The target is a bacterial Dabb family protein: MIYHQVRLALRPDAPADQVQHVLGLMRELGDKLDVVEYHLVGRDLSDDFEYGAIYALKDVDAYRTYMYDPLHRQIDSLGLPLVANMTSHDLTDDPDPEIDAKIAQVHSDRFTDHPELLDLVGGLGSYEGSGVPDGDAPKSA

The starting binder is a nanobody, numbered sequentially: QVQLVESGGGLVQVGGSLRLSCVVSGSINVLLKIGWYRQAPGKRREMVADIFIGGNTNYAGSVKGRFTISRDNAKKTSYLQMNNVKPEDTGVYYCRLNFFGTYWGQGTQVTVSS

The predicted pose of the binder on its target:
Amino acid sequence: MIYHQVRLALRPDAPADQVQHVLGLMRELGDKLDVVEYHLVGRDLSDDFEYGAIYALKDVDAYRTYMYDPLHRQIDSLGLPLVANMTSHDLTDDPDPEIDAKIAQVHSDRFTDHPELLDLVGGLGSYEGSGVPDGDAPKSA
Amino acid sequence: QVQLVESGGGLVQVGGSLRLSCVVSGSINVLLKIGWYRQAPGKRREMVADIFIGGNTNYAGSVKGRFTISRDNAKKTSYLQMNNVKPEDTGVYYCRLNFFGTYWGQGTQVTVSS
Repeated sequence: MIYHQVRLALRPDAPADQVQHVLGLMRELGDKLDVVEYHLVGRDLSDDFEYGAIYALKDVDAYRTYMYDPLHRQIDSLGLPLVANMTSHDLTDDPDPEIDAKIAQVHSDRFTDHPELLDLVGGLGSYEGSGVPDGDAPKSA
Repeated sequence: QVQLVESGGGLVQVGGSLRLSCVVSGSINVLLKIGWYRQAPGKRREMVADIFIGGNTNYAGSVKGRFTISRDNAKKTSYLQMNNVKPEDTGVYYCRLNFFGTYWGQGTQVTVSS
């Protein structure tokens, strides 16, 4: 299983109705796709984030199907302009020692296939990825 | 599958300049966040600078105004321009890539001499 998790901090000027619309699309994505075994879209109870989501996916093939769905791209197009900062985090019990590299390859392929996503992601203040310990590094905003 | 190769390290005099390069090769096509860390003998590895794909930069307070990070996406390369170097800048400089995971280079030695 791969538990794909996102945490979203909104821009101060993000319209509330547009935010709720995108959260609705994120729920619809979880309801629509057979590869999504469980999903949750809701409030993040931290001081740093406002909303988040979890999508449970069986394996890397399911993860790729989820990431490549046209509704996921629509969510990116409508949602990323509303977001100031986000995190993307994958938690797994899969014993494959290469699963992190395979997940990274899904993302690399997706940016290659849809280069407009680079502009959307580049507009974020920050984007912290899965498996990134900051060790002795300064925390980013 | 992914390799980070640092170059440009060496001996430099106090007040001098040095330019480090990090070339990323392999299956990752996008440098989401790339940066430089350093480790002096007997100290922990510390962040020096990083640059996000959107162009935002971050610097350690000890190097701000002296060092400049840049990137060339077409070459999959990051540069660290080190100006007005000080003895405390001596150490091994490591390239770090953040792309849905963390990747490190082997390091390049920078030695600042009087």

All structures and outcomes here are computed predictions, and none has been tested experimentally.

## Mutant 1: CDR3

In the binder, p.Phe99His/p.Gly101Phe is predicted to weaken binding relative to the starting template. Phe99 rests against the target's helical Ala104, His107, Ser108 and Phe111, while Gly101 grazes target Ser130 and Gly131. The mutant cannot be placed reliably. A more polar ring at 99 or added bulk at 101 could be responsible.

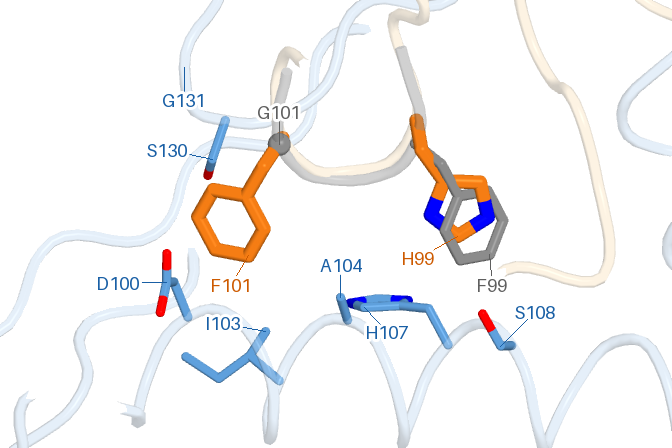
p.Phe99His/p.Gly101Phe near target Ala104, His107 and Ser130, with old side chains gray, new ones orange and target residues blue. The close-ups each come from a single predicted structure, whose polar contacts are dashed; the discussion ignores those that don't recur across predictions.

## Mutant 2: CDR3

Grafting p.Arg96Lys/p.Phe100Gln onto the template greatly loosens its predicted grip. Arg96 only brushes target Val132, whereas Phe100 lies against target Ser88, His107, Phe111 and Tyr127. No credible pose emerges, and losing a ring among these aromatic neighbours is the likelier cause.

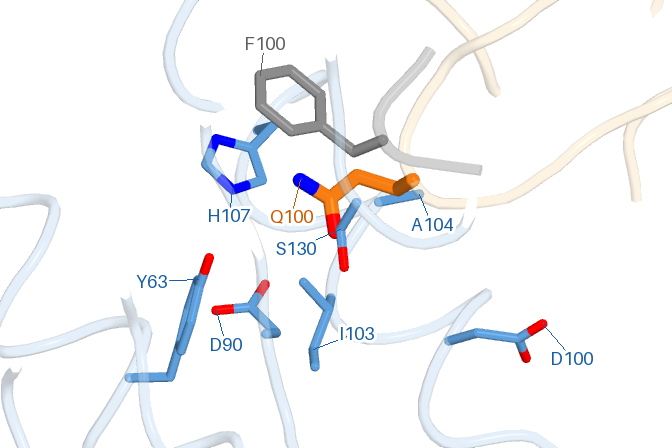
p.Phe100Gln, overlaid on the template's pose, near target Ile103, Ala104 and His107.

## Mutant 3: CDR3

For predicted binding, p.Phe99Tyr/p.Gly101Glu is essentially inconsequential. Tyr99 retains contact with target Phe111 and hydrogen-bonds to Ser108, while Glu101 meets target Asp100. Binder Arg96 gains a salt bridge to target Glu128, but binder Ser27 loses its hydrogen bond to target Gln105. These changes may cancel out, and the template stays.

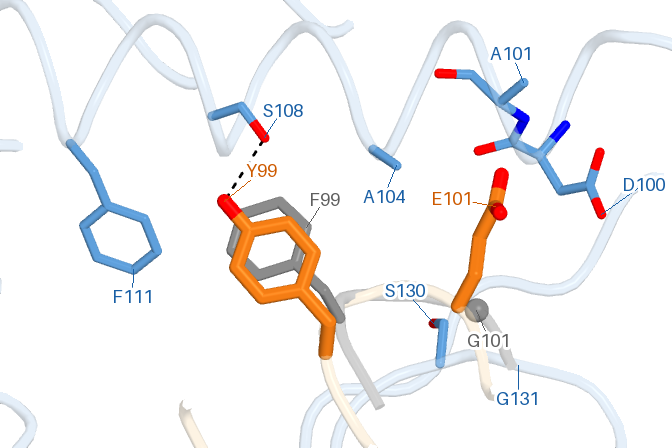
p.Phe99Tyr/p.Gly101Glu beside target Asp100, Ser108 and Phe111.

## Mutant 4: CDR1 and CDR3

The modelled interface of p.Val30Ile/p.Leu32Ile/p.Phe99Leu is far worse than the template's. Originally, Val30 contacts target Phe111 and Leu118, Leu32 contacts Tyr127, and Phe99 lies along the target helix. Every replacement is hydrophobic, yet the mutant finds no dependable placement, suggesting that shape or aromaticity also matters.

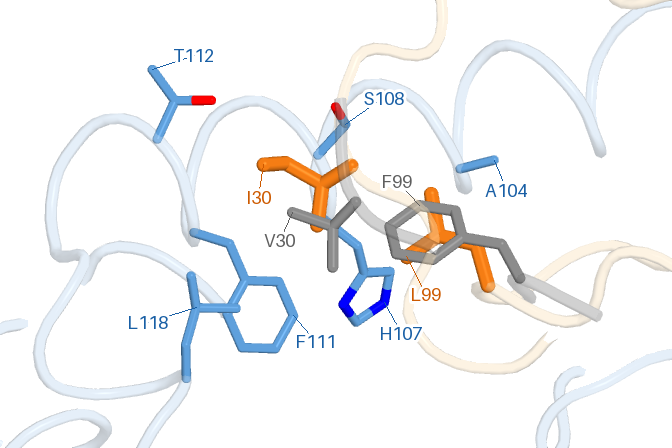
p.Val30Ile/p.Phe99Leu near target His107, Phe111 and Leu118.

## Mutant 5: CDR2 and CDR3

The model estimates that p.Ile53Val/p.Gly101Leu boosts binding. Ile53 only skims the target, but in a shifted pose the smaller Val53 settles against target Leu118. Leu101 reaches target Asp100 and Ile103, which glycine could not. Closer packing at either site may explain the gain, and both substitutions enter the template.

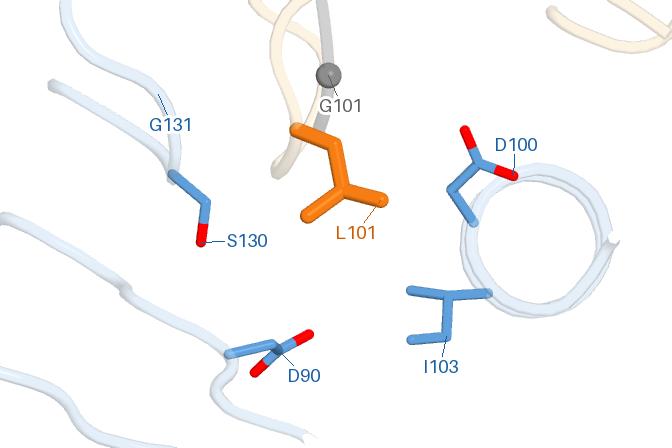
p.Gly101Leu beside target Asp100 and Ile103.

## Mutant 6: CDR2

The p.Phe52His/p.Asn56Arg variant probably binds far worse. Phe52 covers target Val121, Gly122, Leu124 and Tyr127, and Asn56 hydrogen-bonds to the backbone of target Gly125. The mutant's position is unresolved. Histidine may suit this largely nonpolar patch poorly, and arginine may be too long to preserve the backbone bond.

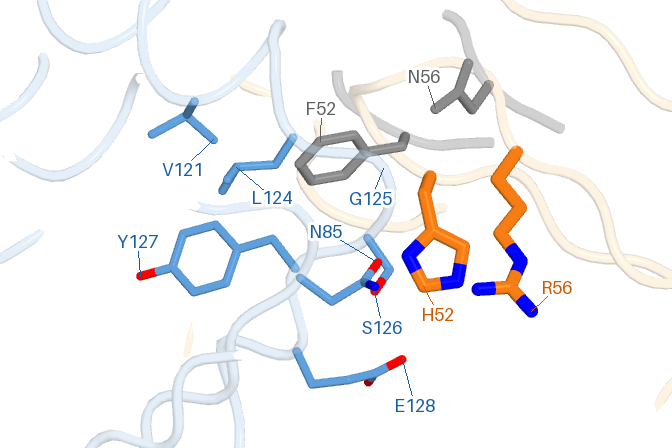
p.Phe52His/p.Asn56Arg near target Val121, Leu124, Gly125 and Tyr127.

## Mutant 7: CDR3

Introducing p.Asn98Met/p.Phe100Trp strengthens predicted binding. As the pose shifts, residue 98 trades a hydrogen bond to target Gly129 for packing against Pro133. Trp100 keeps the phenylalanine's contacts with target His107 and Phe111, leaves Tyr127, and extends to Ala104, Ser130 and Gly131, with its backbone hydrogen bond moving from Ser130 to Gly131.

Binder Leu32 and Lys33 now meet target Val132, although binder Asn29 loses its bonds to target Ser108. The larger ring plausibly bridges helix and loop, while methionine suits the nonpolar proline. Both substitutions are carried forward.

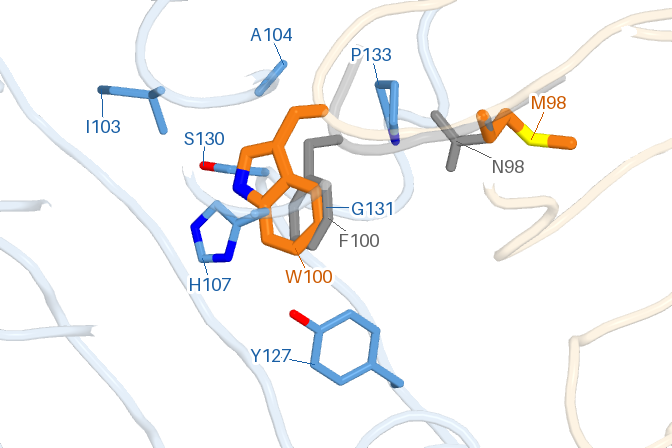
p.Asn98Met/p.Phe100Trp near target His107, Gly131 and Pro133, with the old binder overlaid on the new pose.

## Mutant 8: all three CDRs

Adding p.Leu32Arg/p.Asn56Ile/p.Leu101Lys to the template sharply loosens its modelled grip. Leu32 sits against target Gly131 and Val132, Leu101 meets target Asp100 and Ala101, and Asn56 is now peripheral. No convincing complex forms. A charge against Val132 may be costly, and any attraction between Lys101 and target Asp100 appears insufficient to compensate.

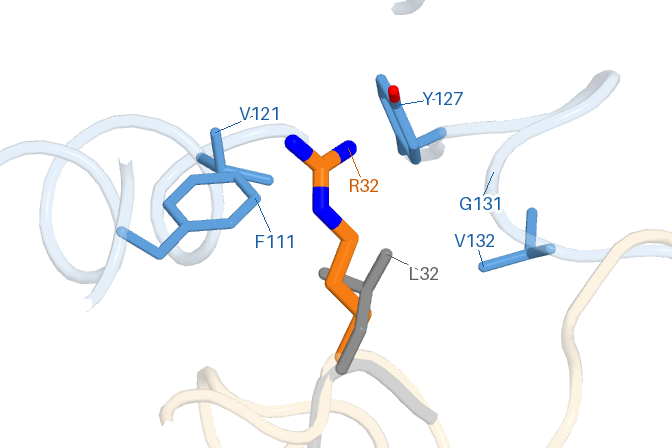
p.Leu32Arg, overlaid on the template's pose, near target Gly131 and Val132.

## Mutant 9: CDR1 and CDR3

For predicted binding, p.Ile28Arg/p.Trp100Pro is very harmful. Ile28 leans on target Ala104 and Gln105, while Trp100 spans helix and loop. Proline removes the ring system and constrains the backbone, and arginine brings charge to a packing site. Either could explain why the mutant cannot be placed with confidence.

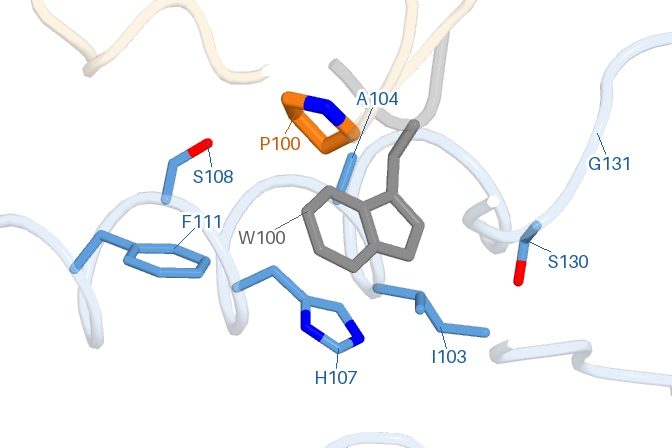
p.Trp100Pro near target His107, Phe111 and Gly131.

## Mutant 10: CDR1 and CDR3

The computed interface of p.Ser27Thr/p.Leu101Gly/p.Thr102Ser is better than the template's. Thr27 keeps the serine's backbone hydrogen bonds to target Gln105 and Ser108 and adds a side-chain bond to Gln105. Gly101 gives up leucine's packing, and residue 102 still only grazes target Pro133.

Elsewhere, binder Phe99 gains a backbone bond to target Gly131, Met98 reaches Val132, and framework Arg45 meets Pro138. A more flexible CDR3 may fit the target loop better, though the threonine could contribute as well. All three substitutions join the template.

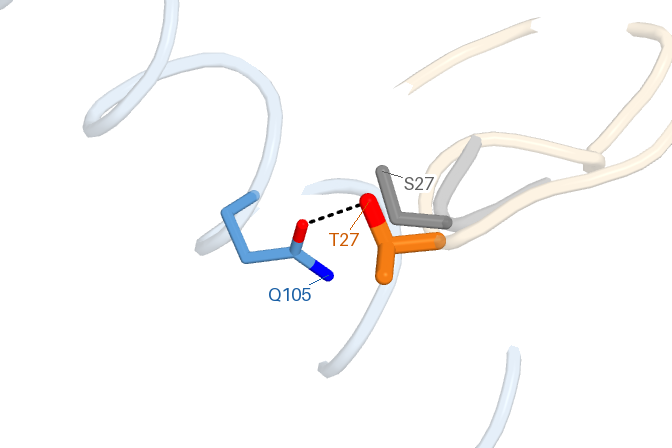
p.Ser27Thr beside target Gln105.

## Mutant 11: CDR1

According to the model, p.Ile28Thr/p.Asn29Gln greatly diminishes binding, and the pose becomes uncertain. Asn29 makes only glancing contact with target Ser108, so suspicion falls on position 28. Threonine is branched like isoleucine but offers less nonpolar surface to target Ala104 and Gln105.

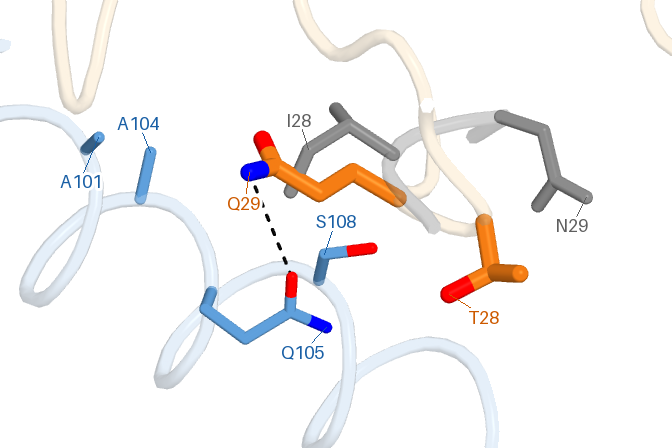
p.Ile28Thr/p.Asn29Gln near target Ala104, Gln105 and Ser108.

## Mutant 12: CDR1 and CDR3

The p.Thr27Ser/p.Asn29Tyr/p.Trp100Tyr variant is expected to bind far worse. Ser27 loses the threonine's hydrogen bonds, and Tyr29 merely brushes the target helix. Tyr100 still contacts target Ala104 and His107 and bonds to Tyr127, but lacks tryptophan's hold on Ile103, Phe111, Ser130 and Gly131. Both CDRs thus seem less well anchored.

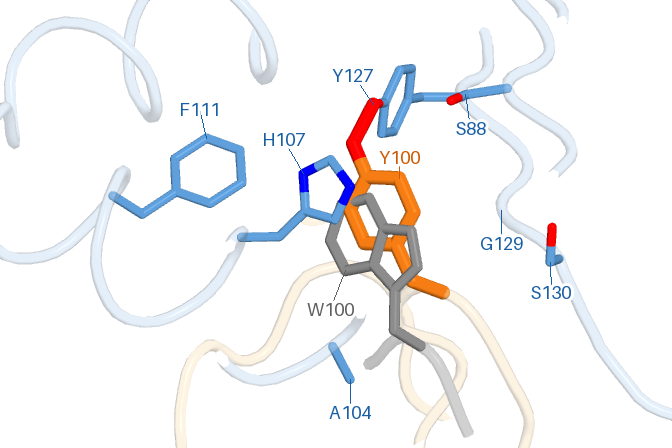
p.Trp100Tyr among target Ala104, His107, Phe111 and Tyr127.

## Mutant 13: CDR1

In the binder, p.Ile28Lys/p.Lys33Thr markedly weakens predicted binding, leaving no trustworthy pose. Ile28 again gives way to a polar residue beside target Ala104, consistent with a hydrophobic preference there. However, Thr33 may also be too short to reach target Val132 as lysine does.

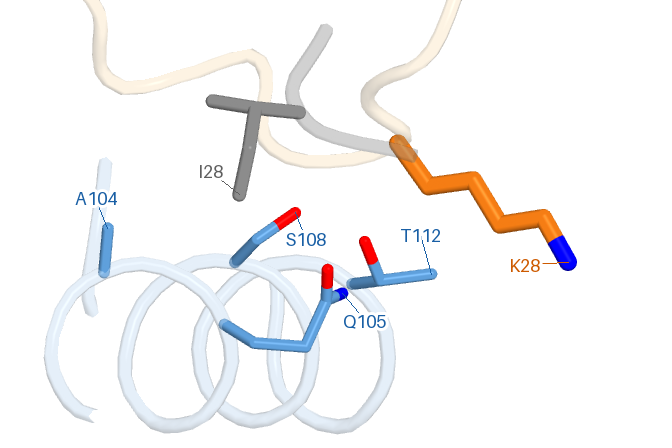
p.Ile28Lys, overlaid on the template's pose, near target Ala104 and Gln105.

## Mutant 14: CDR1 and CDR3

Grafting p.Asn29Tyr/p.Met98Val/p.Trp100Tyr onto the template severely loosens its predicted grip. Tyr29 remains marginal, and Val98 loses methionine's contacts with target Val132 and Pro133. In a shifted pose, Tyr100 hydrogen-bonds to target His107 and Tyr127 but leaves Gly131, while binder Leu32 and Lys33 release Val132. New salt bridges to target Glu128 and Asp134 apparently cannot replace this packing.

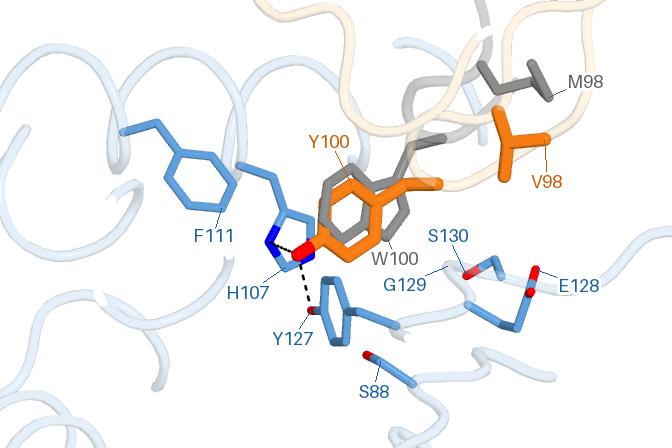
p.Met98Val/p.Trp100Tyr near target His107, Phe111 and Tyr127.

## Mutant 15: CDR2 and CDR3

For modelled binding, p.Val53Ala/p.Trp100Met/p.Ser102Tyr is strongly detrimental, with no settled placement. Alanine shortens the side chain facing target Leu118, methionine lacks tryptophan's flat surface and its hydrogen bond to target His107, and tyrosine adds bulk near target Pro133. Their separate effects remain unknown.

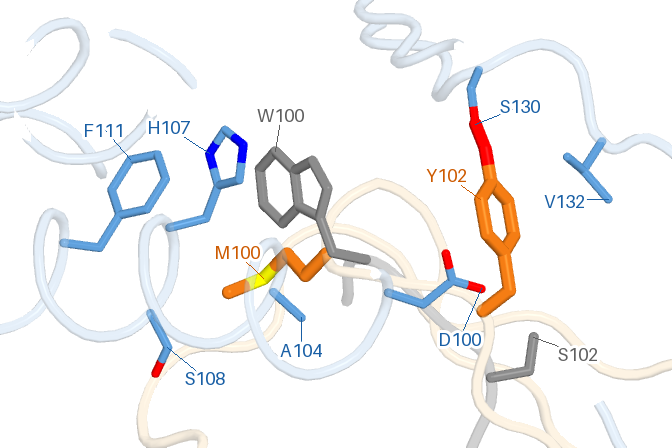
p.Trp100Met/p.Ser102Tyr near target His107, Phe111 and Val132.

## What the predictions favor

The best design is mutant 10, which carries p.Ser27Thr/p.Ile53Val/p.Asn98Met/p.Phe100Trp/p.Thr102Ser relative to the start. Its interface is confidently modelled, and its predicted binding is far better.

Its sequence is: QVQLVESGGGLVQVGGSLRLSCVVSGTINVLLKIGWYRQAPGKRREMVADIFVGGNTNYAGSVKGRFTISRDNAKKTSYLQMNNVKPEDTGVYYCRLMFWGSYWGQGTQVTVSS

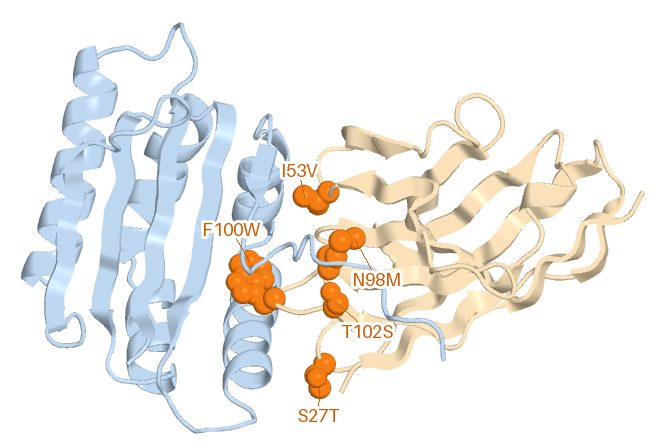
The final complex, with the target pale blue, the binder pale orange and side chains that differ from the start as orange spheres.

Because substitutions always come in groups, individual preferences remain inferences. The predictions favor tryptophan at binder position 100, joining the target helix around His107 and Phe111 to the loop at Gly131, with phenylalanine or perhaps tyrosine at 99. Around this core, they favor nonpolar packing by binder Ile28 on target Ala104, Val30 on Phe111 and Leu118, Phe52 on Val121 and Tyr127, and Val53 on Leu118.

The target's Val132–Pro133 segment appears to suit the aliphatic chains of binder Leu32, Lys33 and Met98. Binder Thr27 supplies hydrogen bonds to target Gln105, and positions 101 and 102 can stay small. The predictions disfavor replacing Trp100, putting polar residues at 28, 32 or 52, shortening Met98, and trading close packing for salt bridges.